# Side-chain edits in a minibinder against ribosomal protein uL22

The target is uL22, a protein of the large subunit of the bacterial ribosome. The site combines one face of a helix, the strand that runs beside it, and a neighboring loop and strand.

Target sequence: MQARAVARYVRTSPRKMRRVVDMVRGEPVQKALNILSFMSQTASIPVIKTIQSASANAINIAGPNLHIEDLYVKEAYVNQGPTLRRFRPRAMGRASRIRKRTSHLTIVVADRQA

Starting design: GYEKKLKKAYKRLLKKAKKLAKKYGINPKYLVNLVKIAVELAQSVDVELEVEKLPPNKKGKKRYKMKFVAVRDGDPLQLETEAEN

Structure prediction before any mutation:
């Protein structure tokens, strides 16, 4: 059994998100969520939510015989999304244009018997 | 006020989720949970929920693709999930 969740257009650069994702790839879901919960990086939040989404879907489909303790992060990867163009009208006598990188985050969770 | 507006929008979103869950035979608690996750990820209650019924798997079991789309200041965010038994 496995389940997949994809978060697209996440407002975090792919480089920042990959650092977070690399720390939890292959880990049991509960351990992954624990690791992420203690990270200071804001990029951990989208990863937490996407893992939670995939896990909820797996448990719902498999029924009462599958618990979150049975799941691990089978796949976790980041693709580059579009760069959003933002003009930040600040202020201190300079016009600046900021680029907001986005990411497409994919998480696959599975039980070990899959 | 602003707080009342957020509560009203969230309540409407949850009602839509329960209605769709009944329509497709999905556990309403599960779909409500996914809506909550999507709202937290988007940091917005302006979320559209779409449910797409996929062809049954090899065992004849139903499959669904659920898509949550939010737009904040013209920037999209999507959460998409699917599973098969």

The binder has 85 residues. Its second helix lies along the target helix, and its third strand pairs with the target strand through backbone hydrogen bonds. All structures and binding effects described here are computed, and none is measured. Each step is compared with the template, the best design up to that point.

## Step 1: T81E

T81E is predicted to make the binder much worse at binding uL22. In the binder's third strand, T81 rests against target A5 and hydrogen-bonds to the backbone of target R4 and to target N57. The variant has no reliable docked structure. Glutamate is probably too long and too highly charged for this spot between the target's strand and helix.

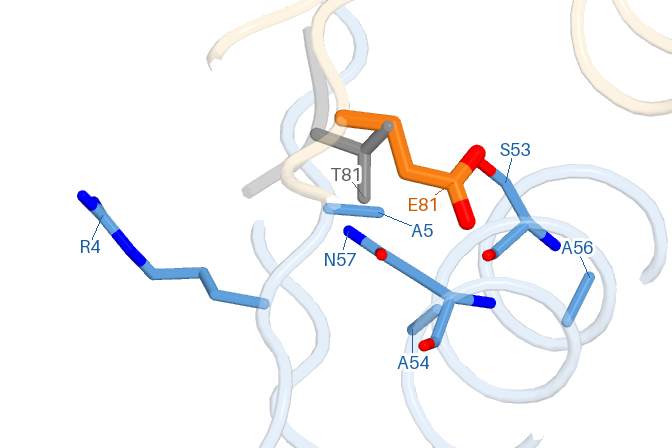
T81E laid onto the earlier design's pose near target R4, A5 and N57, with the old side chain in gray, the new one in orange and target residues in blue. Each close-up shows one of several predicted models, with close polar atoms joined by dashes; the text counts only contacts that most of the models share.

## Step 2: E80L

When E80L is modeled, the complex is strongly destabilized. Binder E80 pairs its backbone with target V6, while its side chain lies against target R8 and forms a salt bridge with it. With leucine, the binder's placement becomes uncertain. Leucine can still offer backbone hydrogen bonds, so the missing negative charge is the likelier cause.

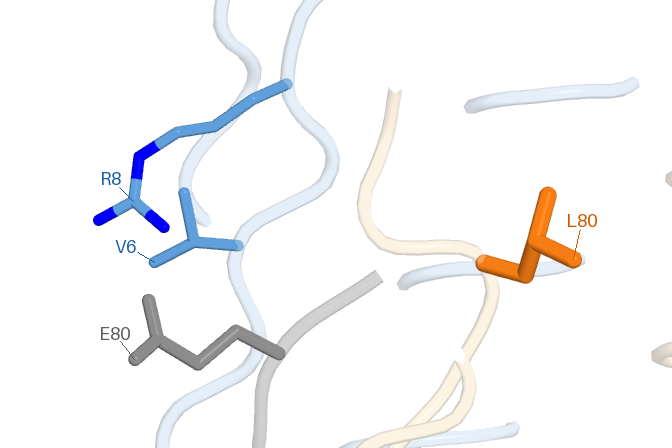
E80L laid onto the earlier design's pose, with target V6 and R8.

## Step 3: L79T

The L79T variant should bind far less tightly than the template. Binder L79, also in the third strand, reaches both A7 on the target strand and S53 on the target helix. No dependable pose emerges with threonine, which is shorter and more polar and probably leaves that space poorly filled.

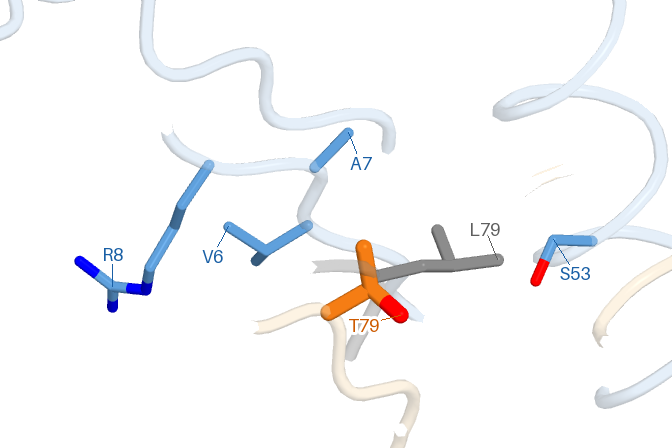
L79T with target V6, A7, R8 and S53.

## Step 4: Y30N

Y30N is predicted to reduce affinity. In the binder's second helix, Y30 covers target A56, N57 and N60 and hydrogen-bonds to N57. The variant cannot be placed with confidence. Asparagine can form hydrogen bonds but lacks the broad ring, suggesting that surface coverage matters here.

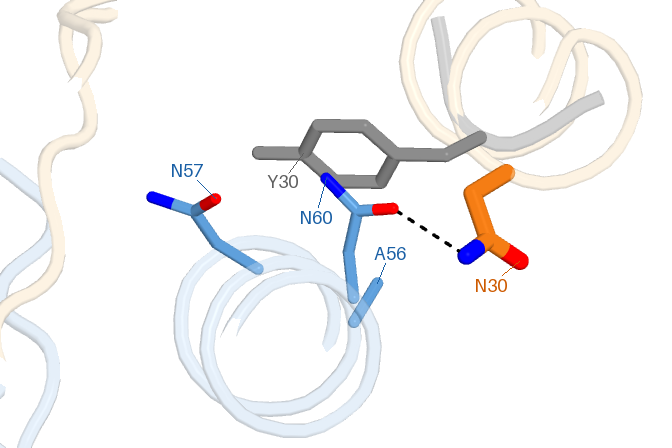
Y30N with target A56, N57 and N60.

## Step 5: E84W

The E84W variant is expected to bind more weakly. Binder E84, at the end of the third strand, only grazes target I61, and tryptophan leaves the binding mode unresolved. So light a contact does not explain the loss, although the added bulk or the removed charge may disturb the strand's end.

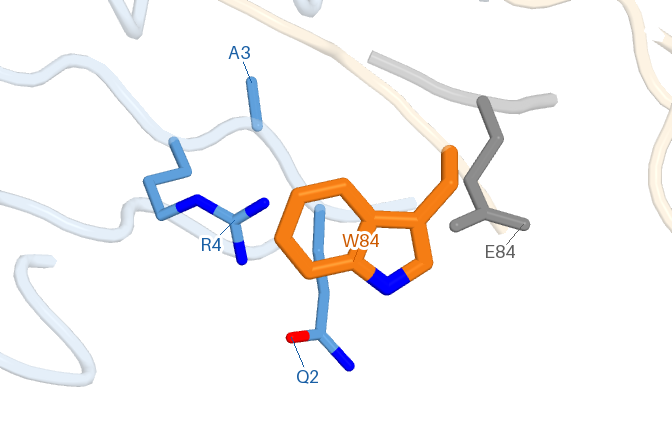
E84W with target Q2, A3 and R4.

## Step 6: L79F

L79F makes the binder worse in predicted binding, though less severely than L79T. Phenylalanine keeps the hydrophobic character that leucine brings to target A7 and S53, yet it yields no trustworthy pose. With both a smaller and a larger replacement disfavored, this space appears to select for shape as well as hydrophobicity.

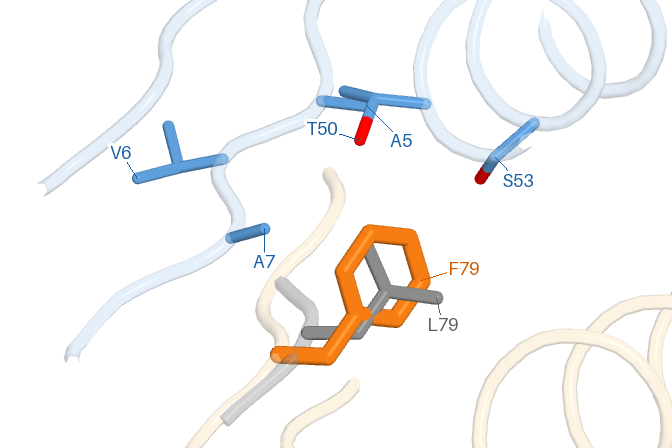
L79F with target A5, A7, T50 and S53.

## Step 7: L77Q

Modeling L77Q destabilizes the complex. Binder L77, early in the third strand, has only marginal contact with target R8 and Y9, and the glutamine variant has no well-defined placement. These contacts say little about the cause. Leucine may help hold the strand in shape or shelter nearby nonpolar surface.

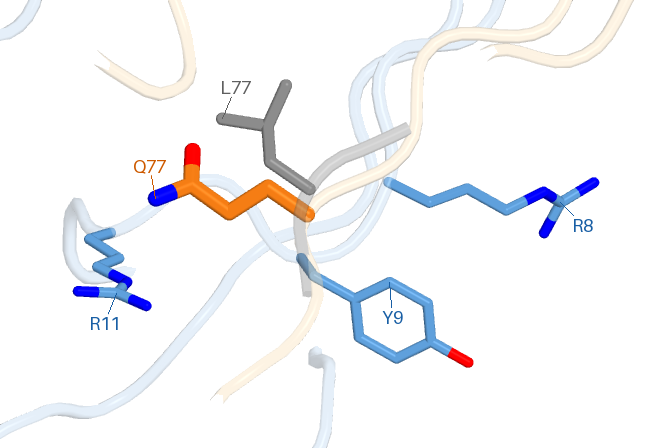
L77Q with target R8, Y9 and R11.

## Step 8: E80Y

The E80Y variant should bind much less tightly than the template. Tyrosine could in principle stack against target R8, but it cannot replace glutamate's salt bridge, and the docking is again uncertain. Large losses with both an aliphatic and an aromatic residue suggest that binder position 80 needs its negative charge.

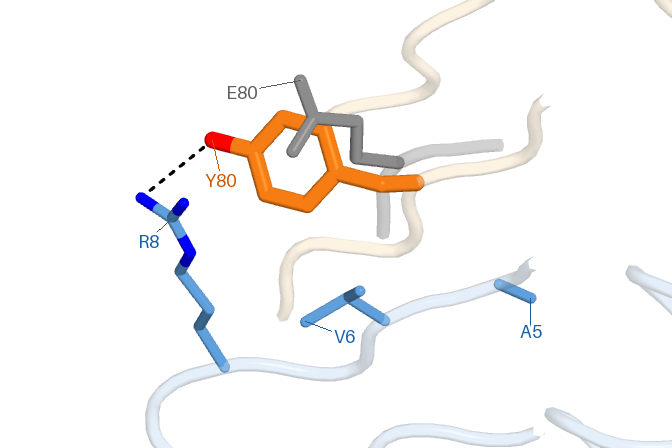
E80Y with target A5, V6 and R8.

## Step 9: N27T

N27T is predicted to be roughly neutral for affinity. The residue sits in a binder loop, where asparagine and threonine alike just brush target N60. Elsewhere, binder E84 gains a backbone hydrogen bond with target Q2, without evident benefit. The edit is not kept, and the starting design remains the template.

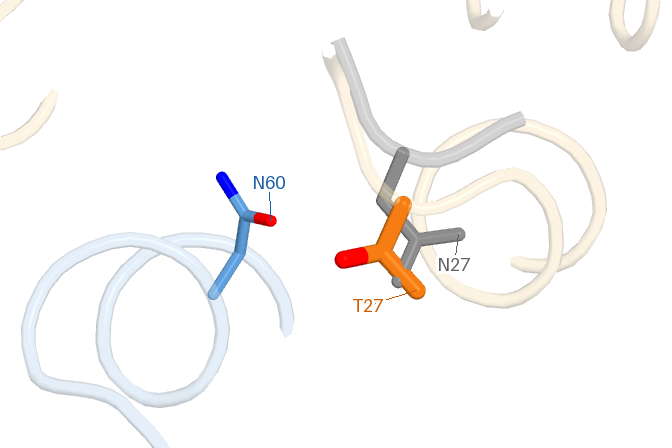
N27T with target N60.

## Step 10: A83T

The A83T variant is expected to bind far better. Near the end of the binder's third strand, alanine makes only faint contact with target N57 and I61, whereas threonine hydrogen-bonds to target N60. Binder T81 loses its contact with target A5, and binder E82 loses its backbone hydrogen bond to target N57.

The new bond plausibly outweighs these losses by fastening the strand's end to the target helix, and threonine's branched side chain also suits a strand. This variant becomes the template.

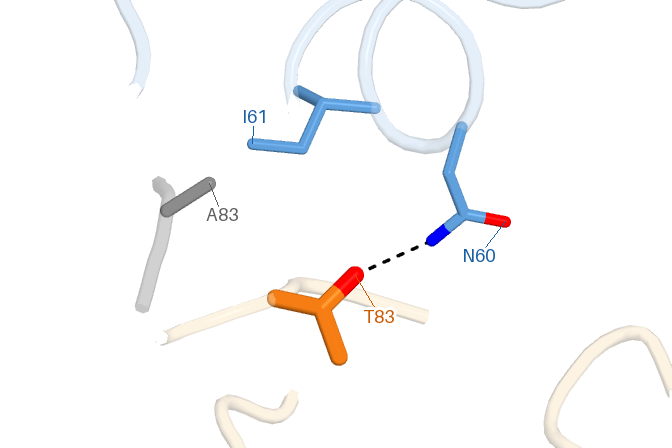
A83T with target N60 and I61, with the old binder laid onto the new pose.

## Step 11: Y30F

Y30F leaves predicted binding about the same. Phenylalanine still covers target A56, N57 and N60, but lacks the hydroxyl that bonds to N57. The two contacts lost in step 10 return. Taken with Y30N, this suggests that the ring matters more than the hydroxyl. The template keeps Y30.

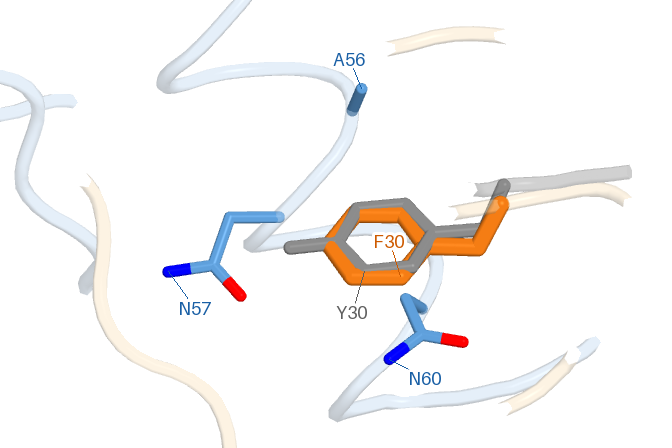
Y30F with target A56, N57 and N60.

## Step 12: N33E

When N33E is modeled, the complex is stabilized. This residue in the binder's second helix only skims target A56 before and after the edit, so the contacts do not account for the gain. Glutamate favors helices more than asparagine does and may complement the target's net positive charge. N33E joins A83T in the template.

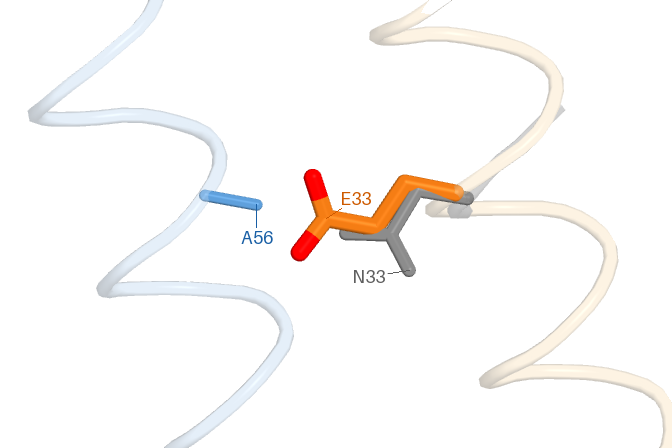
N33E with target A56.

## Step 13: L41V

The L41V variant should bind far less tightly than the template. Farther along the binder's second helix, L41 nestles against target P46 and K49. With valine, no reliable arrangement of the complex is found. The shorter side chain probably cannot reach this patch, and its branching is less suited to a helix.

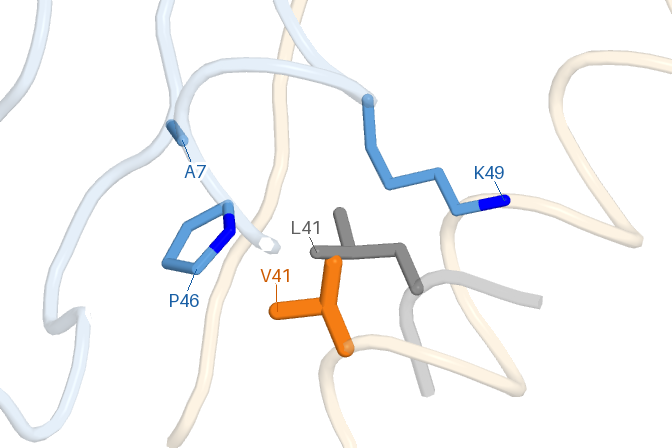
L41V with target A7, P46 and K49.

## Step 14: Y30F

Y30F, now on the template containing E33, is again predicted to be about neutral. The ring stays over target A56, N57 and N60 while its hydrogen bond disappears. Target N57 loses a packing contact with binder T81 but gains hydrogen bonds with binder T83 and the backbone of binder E82, which may compensate. The template is unchanged.

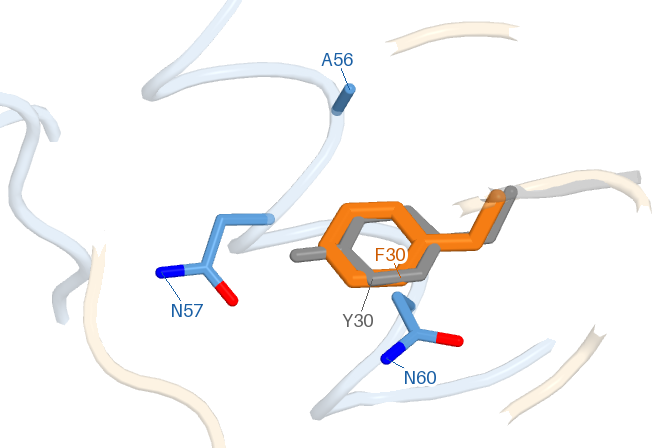
Y30F beside target A56, N57 and N60.

## Step 15: L41Q

The L41Q variant is expected to bind more weakly. Glutamine keeps leucine's contact with target K49 but loses target P46. Binder L79 also loses target S53, while binder R72 gains a backbone hydrogen bond to target R11. The loss is milder than with valine, consistent with a position that needs both reach and a nonpolar tip. L41 stays.

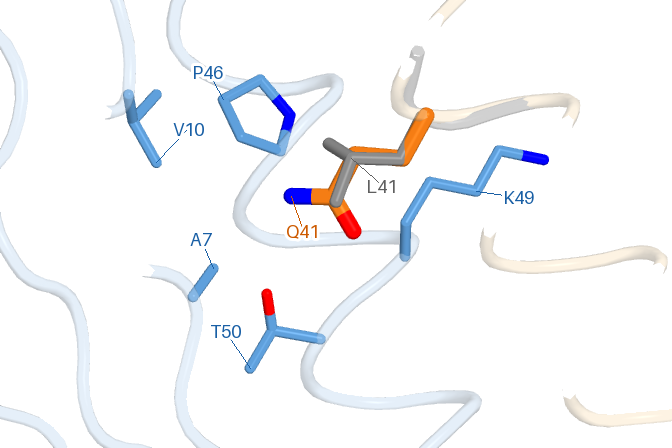
L41Q with target A7, V10, P46 and K49.

## Step 16: Y30F and V39H

Together, Y30F and V39H are predicted to improve binding. Binder F30 again covers target A56, N57 and N60 without the hydrogen bond. Position 39, in the same binder helix, makes no persistent contact with the target as either valine or histidine.

Elsewhere, binder E80 gains packing with target V6, binder T81 with target A5, and the binder E82 backbone bonds to target N57. Packing is lost between binder E40 and target K49 and between binder T81 and target N57. Since Y30F alone is about neutral on this template, the gain may be an indirect effect of V39H or of the pair, but V39H is not tested alone. Both edits enter the template.

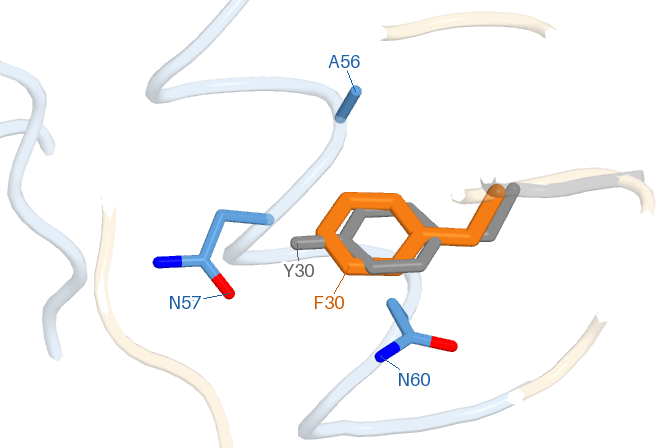
The Y30F edit with target A56, N57 and N60.

## Step 17: T81V

Modeling T81V stabilizes the complex. Valine keeps the contact with target A5 but gives up threonine's hydrogen bonds to the target R4 backbone and N57. Binder E80 also loses its packing with target V6.

No new contact explains the gain. Valine preserves threonine's compact, branched shape and may cost less to bury, which would also fit the large predicted loss with glutamate. The edit is kept.

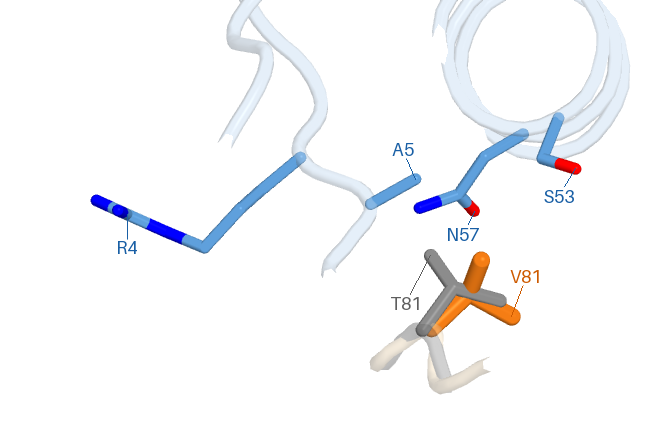
T81V with target R4, A5, S53 and N57.

## Resulting design

The best design carries Y30F, N33E, V39H, T81V and A83T. It is predicted to bind far better than the starting design, and its interface is modeled with confidence.

Final sequence: GYEKKLKKAYKRLLKKAKKLAKKYGINPKFLVELVKIAHELAQSVDVELEVEKLPPNKKGKKRYKMKFVAVRDGDPLQLEVETEN

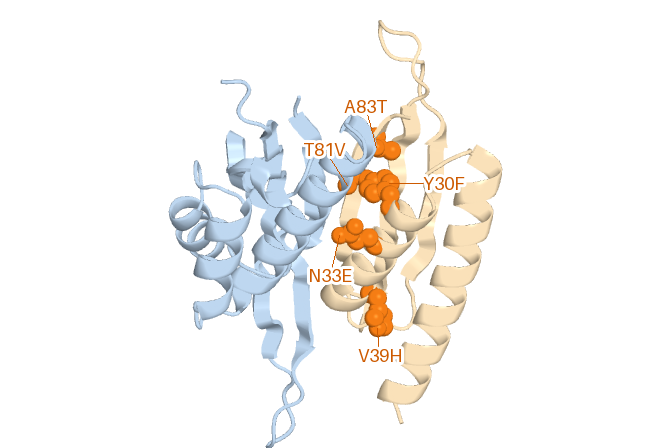
The whole final complex, with the target in pale blue, the binder in pale orange and side chains that differ from the start as orange spheres.

## What the predictions favor against uL22

The predictions favor a binder strand that pairs with the target backbone at V6 and R8. Along this strand they favor leucine at 77 and 79, glutamate at 80 for target R8, a compact branched residue, preferably valine, at 81 against target A5, and threonine at 83 to bond with target N60. Glutamate fares better than tryptophan at 84.

On the binder helix, they favor an aromatic ring at 30 over target A56, N57 and N60, glutamate at 33, and leucine at 41 against target P46 and K49. Histidine at 39 is supported only alongside F30. Binder L34 and I37 also line the target helix, and salt bridges join binder E40 to target K49 and binder D75 to target R11 and R86, but these positions are untested.

The changes to avoid in the binder are removing the charge at 80, adding one at 81, replacing the ring at 30 with a small polar group, putting a bulky ring at 79 or 84, and exchanging leucine at 41, 77 or 79 for a shorter or more polar side chain.